An aspartate on a strand, its charge set beside a run of valines and a leucine, is the most distinctive residue of this site. The target was the secretion system C-terminal sorting domain-containing protein of a Flavobacteriales bacterium, and the binder was a nanobody. All structures and binding effects here were inferred by computation; none was observed experimentally.

Target sequence: MIIQPTMLNTSSAIEIQIQENSGTMVIKYNPQTDRTIYDLCDLNGRVIQTGPIHQEETVLDISSLSARKYVMLIVDGDRVISQRVTLAA

Starting nanobody: QVQLVESGGGLVQSGDSLRLSCTASGRGVILLIMGWYRQAPGKRRELVADIMIYGRTRYADSVKGRFTISRDNTKDTVYLQMNSLKPEDTAVYYCNALELETLPDYWGKGTQVTVSS

In silico complex, binder last:
């Protein structure tokens, strides 16, 4: 049985994985420009961490971050993608 | 809901300046990014400039050095100071805002800027 072959996962969708055992976060995003960055922001809009996105997977050290809600912002040319991120205690 | 209201468009001569303003109305939201896009007839909508709540700015290459974006977070207002205007800057300018917790973006109705030679 073929399951859902008509759904294409070729968009600029973002996926964020938290690896609590290593204190890391993995951003899965395929950059469309060579100037792509991420901004990890608190809920007051302050940037906590920022860095480049060069390839499909970008790994962040989050071991020093508090257990709370954040927003991940990906800036890729004239595109902006945002996603909520929750770090558990 | 957030509504964006633009002002400041008009007809000017080449070399003139204009200042666009856009004010967001809505309670309980934080606008992470506010900015301006433009669209000329027959062309795609393109980013002109935007500014994040913490001050990071972006500019299209075609406007760097001529346009300056700023925002007043106490008024939820973004401004675009447009200097040394050229006929190529003629377009409808749209205010855009990205709310901190949600997608999609909010868009204004647009304001016409026309630069005669």
């Amino acid at each position: 049985m073929i399951i859902q072959p008509t759904m294409l996962n070729t968009s600029s969708a973002i996926e964020i994985q938290i690896q609590e055992n290593s204190g890391t976060m993995v951003i899965k995003y395929n950059p469309q420009t060579d100037r792509t960055i991420y901004d990890l922001c608190d809920l007051n809009g302050r940037v906590i961490q920022t860095g480049p996105i060069h390839q499909e997977e970008t790994v962040l050290d989050i071991s020093s971050l508090s257990a709370r809600k954040y927003v991940m912002l990906i800036v890729d040319g004239d595109r902006v993608i945002s996603q909520r991120v929750t770090l558990a205690a | 809901q957030v509504q964006l209201v633009e002002s400041g468009g008009g007809l000017v001569q080449s070399g003139d300046s204009l200042r666009l303003s856009c004010t967001a109305s809505g309670r309980g939201v934080i606008l992470l990014i506010m900015g301006w896009y433009r669209q000329a007839p027959g062309k795609r909508r393109e980013l002109v400039a935007d500014i994040m709540i913490y001050g990071r700015t972006r500019y299209a290459d075609s406007v760097k050095g001529r346009f300056t974006i700023s925002r007043d977070n106490t008024k939820d207002t973004v401004y675009l100071q447009m200097n040394s205007l050229k006929p190529e800057d003629t377009a409808v300018y749209y205010c855009n805002a990205l709310e901190l917790e949600t997608l999609p973006d909010y868009w204004g109705k647009g304001t016409q800027v026309t630069v005669s030679s």

Numbering runs sequentially along each chain, without an antibody scheme. In the starting model, that aspartate, target D39, paired with binder Y54 and R56 in CDR2. Binder L32, I33 and M52 gathered around target L73, while CDR3 reached target L43 and V71. Each mutant was built on the working design, the best so far, and compared with it.

## Position 33

Versus the starting design, I to F at position 33 probably gave an equally good binder. The isoleucine had touched target L73 and V80; the ring kept only V80. The nanobody shifted and CDR3 picked up target Q83 and R84, perhaps compensating. I33 stayed.

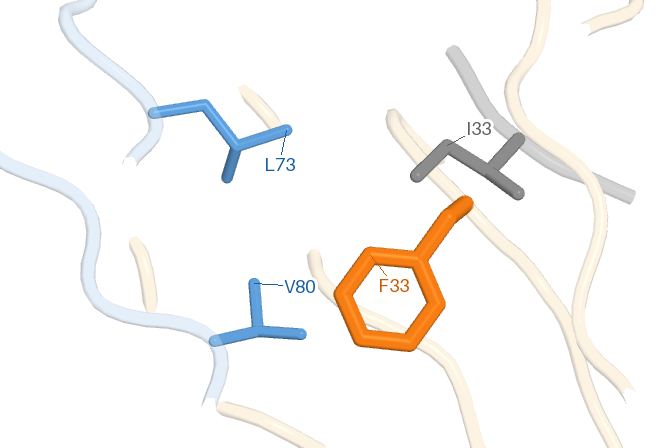
I to F at position 33 near target L73 and V80, with the old side chain gray, the new one orange and target residues blue. In every panel, a dashed line is a polar contact in that particular model; a bond that most other predictions lack is treated as absent in the text.

## Positions 33, 54 and 56

Together, I to G at position 33, Y to F at 54 and R to L at 56 were predicted to weaken binding. The mutant could not be placed reliably. It lacked a hydrophobic side chain and both polar partners of target D39, but these losses could not be separated.

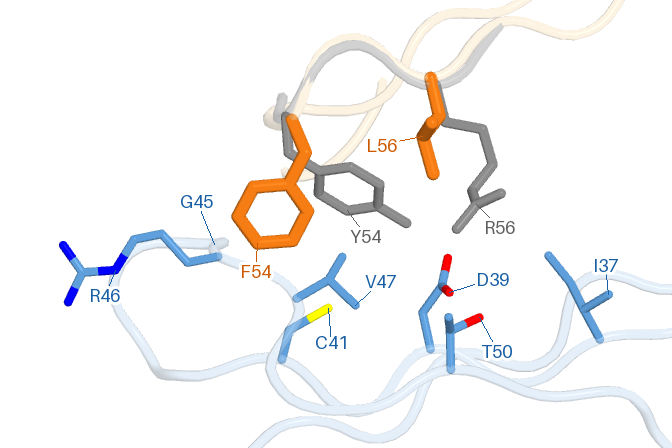
Y to F at 54 and R to L at 56, overlaid on the earlier pose near target I37, D39 and V47.

## Position 105

With D to N at position 105, modelled binding was stronger. Neither CDR3 residue made a lasting target contact, so removing the charge presumably acted indirectly. The pose moved: the backbone of binder L47 hydrogen-bonded to target D78, and binder L100 reached target N44. This became the working design.

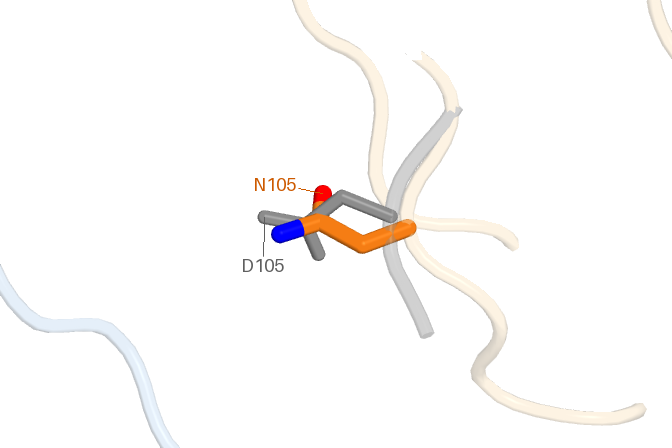
D to N at position 105, with the old binder overlaid on the new pose and no target residue close enough to draw.

## Position 98

For L to Q at position 98, predicted binding fell below the working design's. The CDR3 leucine had grazed target L73, V80 and S82; glutamine hydrogen-bonded to S82. The nanobody shifted, restoring the bond from its Y54 to target D39 but losing its bonds to target D78, possibly a poor exchange. L98 stayed.

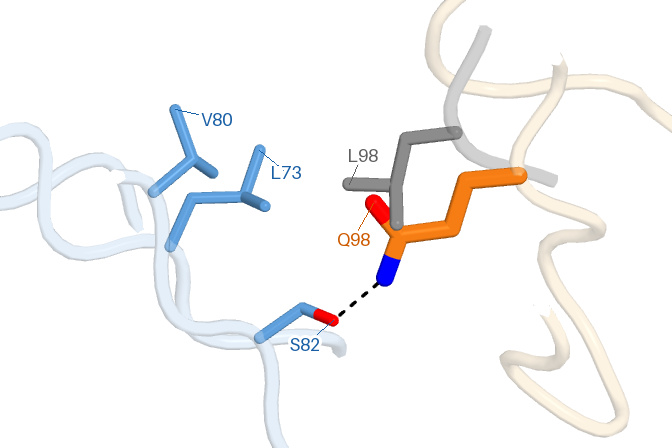
L to Q at position 98, with target L73, V80 and S82.

## Position 32

Changing L to H at position 32 probably made a far weaker binder. This CDR1 leucine had rested against target G45 and L73, and the histidine mutant found no dependable pose. A polar ring seemed ill suited to that nonpolar surface.

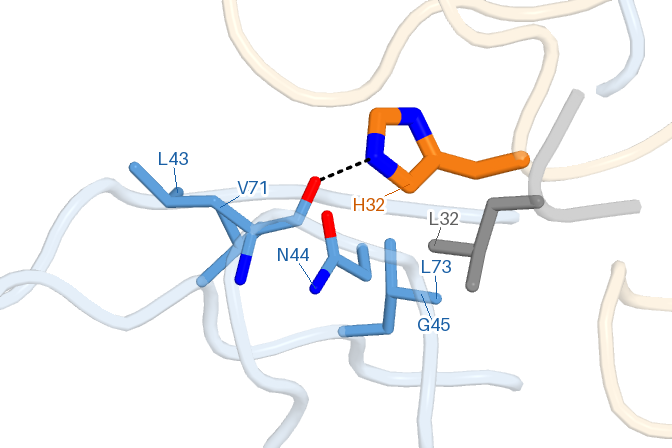
L to H at position 32, with target G45 and L73.

## Positions 52, 54 and 58

The combination of M to L at position 52, Y to W at 54 and R to N at 58 was computed to weaken binding. Binder L52 kept target L73 but lost V47. The tryptophan added a hydrogen bond to the target G45 backbone, and the asparagine preserved arginine's contacts with target V75 and G77. Bonds to target D78 disappeared. No single mutation could be blamed, and the set was dropped.

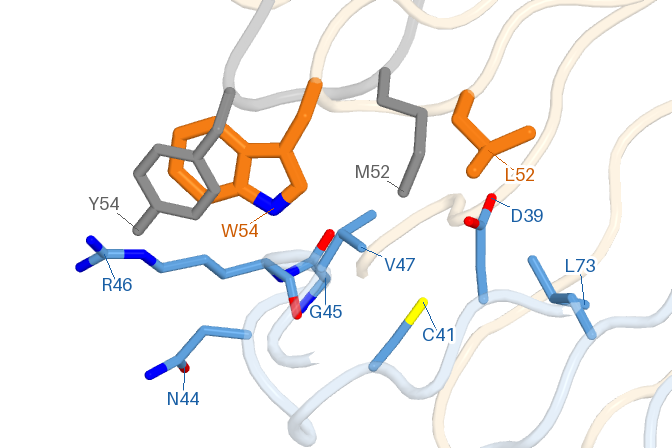
Y to W at 54 and M to L at 52, with target G45, R46, V47 and L73.

## Position 56

With R to F at position 56, predicted binding was much weaker, and no convincing complex emerged. The arginine had formed a salt bridge with target D39. Phenylalanine offers a carboxylate neither charge nor a hydrogen bond, which likely explained the loss.

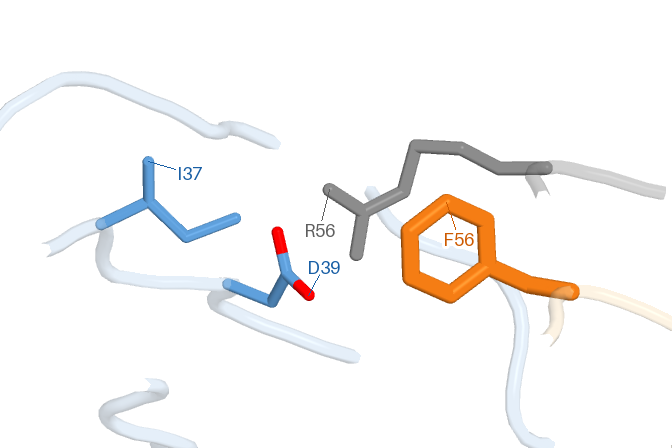
R to F at position 56, with target I37 and D39.

## Position 54

For Y to W at position 54 alone, modelled binding exceeded the working design's. Like tyrosine, tryptophan lay against target G45 and R46, but it also hydrogen-bonded to the N44 backbone. Its broad ring and NH donor plausibly suited this exposed loop. It was carried forward, and the result suggested that the earlier triple mutant had suffered from its changes at 52 or 58.

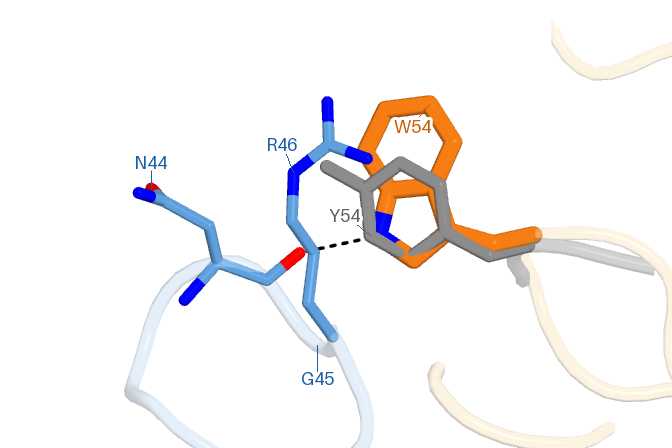
Y to W at position 54, with target N44, G45 and R46.

## Positions 53, 56 and 100

Combining I to F at position 53, R to G at 56 and L to N at 100 probably produced a far weaker binder, with no reliable placement. Binder I53 had touched target G45, and L100 had covered target L43 through G45 and V71. Losing the salt bridge to target D39 might have sufficed, though the other mutations could have contributed.

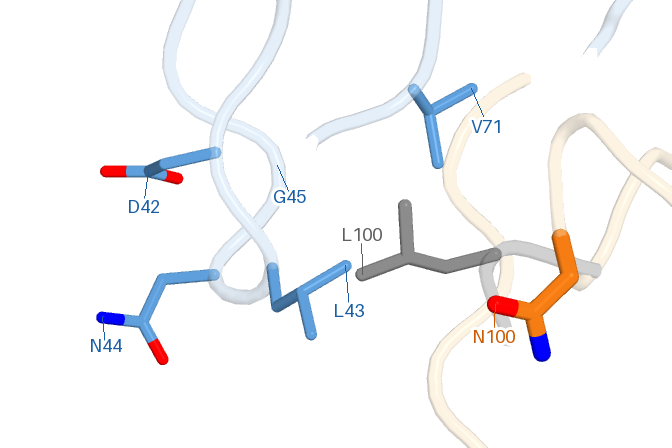
L to N at position 100, overlaid on the earlier pose near target L43, N44, G45 and V71.

## Positions 29, 50 and 101

Together, V to D at position 29, D to L at 50 and E to G at 101 were predicted to strengthen binding. Position 29 remained out of steady contact. At 50, an aspartate skimming target V80 became a leucine against V75, a reasonable hydrophobic match. Binder G101 gave up a backbone hydrogen bond to target R84, while binder I30 gained target N44. Credit could not be divided, and all three entered the working design.

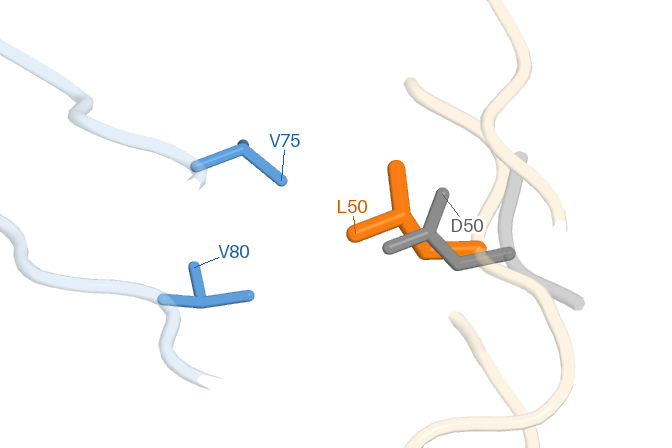
D to L at position 50, with target V75 and V80.

## Positions 30, 58 and 98

With I to L at position 30, R to F at 58 and L to T at 98, computed binding was far weaker. Binder L30 still met target N44. Phenylalanine kept target V75 but lost arginine's hydrogen bond to the R35 backbone, and threonine lost leucine's light contacts. Binder L32 and L50 also left target L73 and V75, suggesting a loosened hydrophobic center.

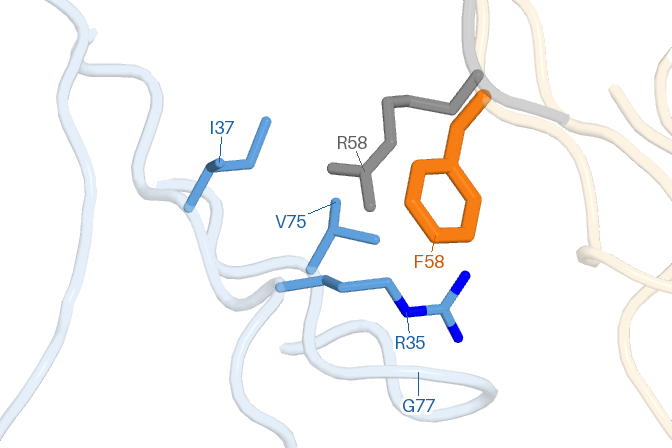
R to F at position 58, with target R35, I37 and V75.

## Position 58

For R to A at position 58, predicted binding dropped sharply. Arginine had lain against target V75 while bonding to the R35 backbone; alanine did neither. The position apparently needed more reach than a methyl group, probably with a hydrogen-bond donor.

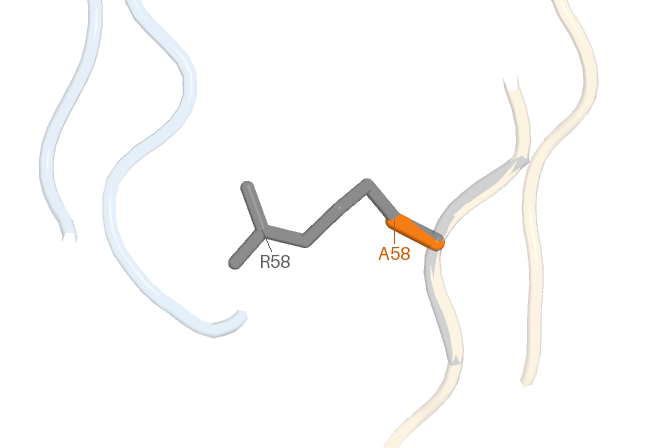
R to A at position 58, with the old binder overlaid on the new pose and no target residue close enough to draw.

## Position 101

Changing G to L at position 101 probably gave a weaker binder. Glycine had only brushed target R84, whereas leucine bonded to it through the backbone and touched target L43. These added contacts did not explain the result; CDR3 may have benefited from glycine's flexibility. G101 stayed.

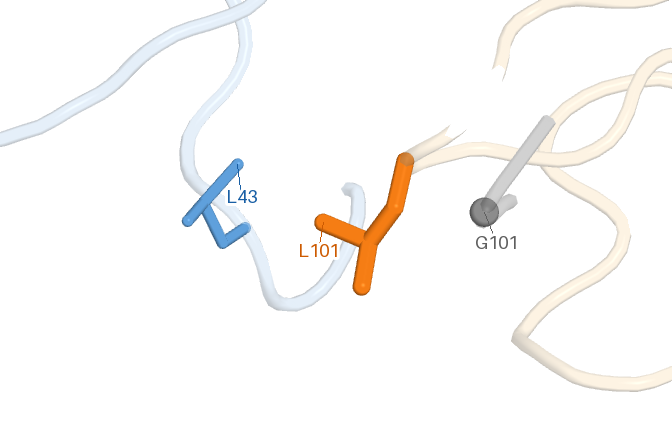
G to L at position 101, with target L43.

## Position 32 again

Replacing L with N at position 32 was predicted to weaken binding greatly. Asparagine lost target L73 and merely skirted L43 through G45. The nanobody shifted, breaking the contacts of binder I30 with target N44 and binder R58 with target R35. As with histidine, a polar side chain seemed a poor substitute.

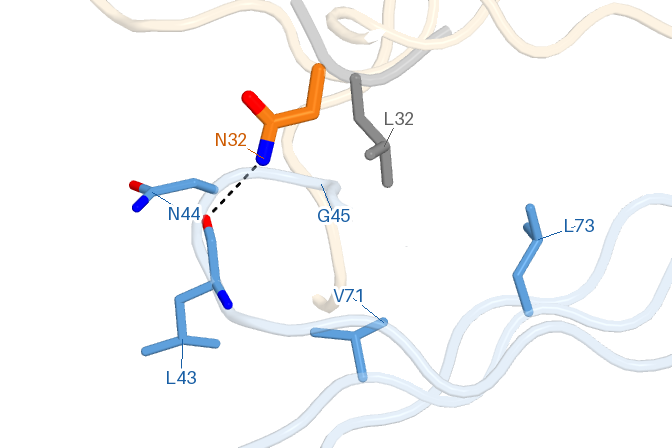
L to N at position 32, with target L43, N44, G45 and L73.

## Positions 58, 100 and 102

With R to W at position 58, L to H at 100 and T to I at 102, modelled binding was far weaker and the pose uncertain. Binder T102 had only grazed target R84. Replacing the arginine beside target V75 or the leucine against target L43 seemed likelier to matter, but neither mutation was isolated.

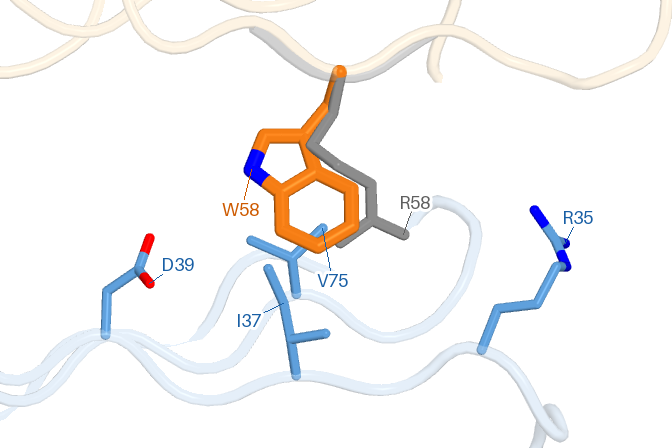
R to W at position 58, overlaid on the earlier pose near target R35 and V75.

## Position 100

For L to M at position 100, predicted binding surpassed the working design's. Both side chains touched target L43, so the contacts offered little explanation. Flexible methionine may have fitted better, and an unfavorable approach between binder K64 and target R35 disappeared. The mutation was kept.

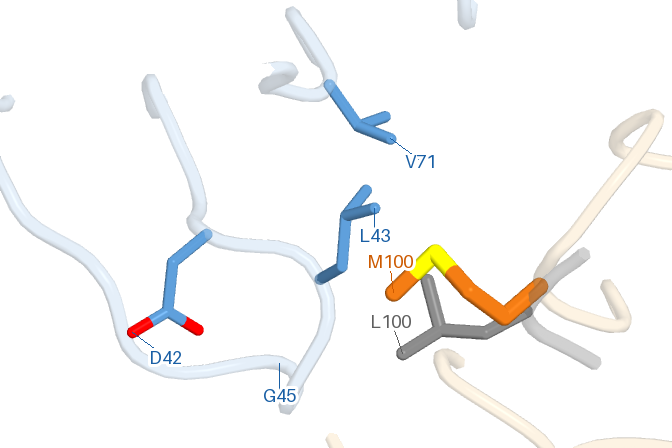
L to M at position 100, with target L43, G45 and V71.

## What the predictions favor

That last mutant was the best overall, with a confidently modelled interface and far stronger predicted binding than the start. It carried D29, L50, W54, M100, G101 and N105.

Final nanobody: QVQLVESGGGLVQSGDSLRLSCTASGRGDILLIMGWYRQAPGKRRELVALIMIWGRTRYADSVKGRFTISRDNTKDTVYLQMNSLKPEDTAVYYCNALEMGTLPNYWGKGTQVTVSS

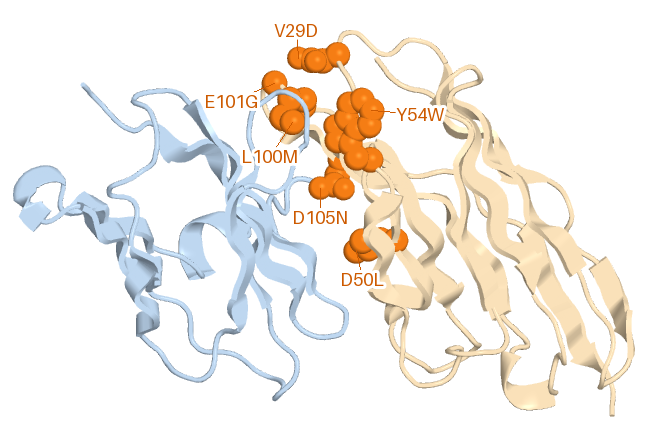
The final complex, with the target pale blue, the binder pale orange and side chains that differ from the start as orange spheres.

The predictions favored a hydrophobic center, with binder L32, I33 and M52 around target L73. Around it, they favored arginine at binder 56 to pair with target D39, arginine at 58 to span target V75 and the R35 backbone, and tryptophan at 54 against the target's N44 to R46 loop. In CDR3, they preferred methionine at 100 beside target L43, leucine over glutamine at 98, glycine over leucine at 101, and neutral asparagine over aspartate at 105.

They argued most strongly against polar residues at binder 32, losing the positive charge at 56 and trimming 58 to alanine. Extra contacts alone did not ensure better predicted binding.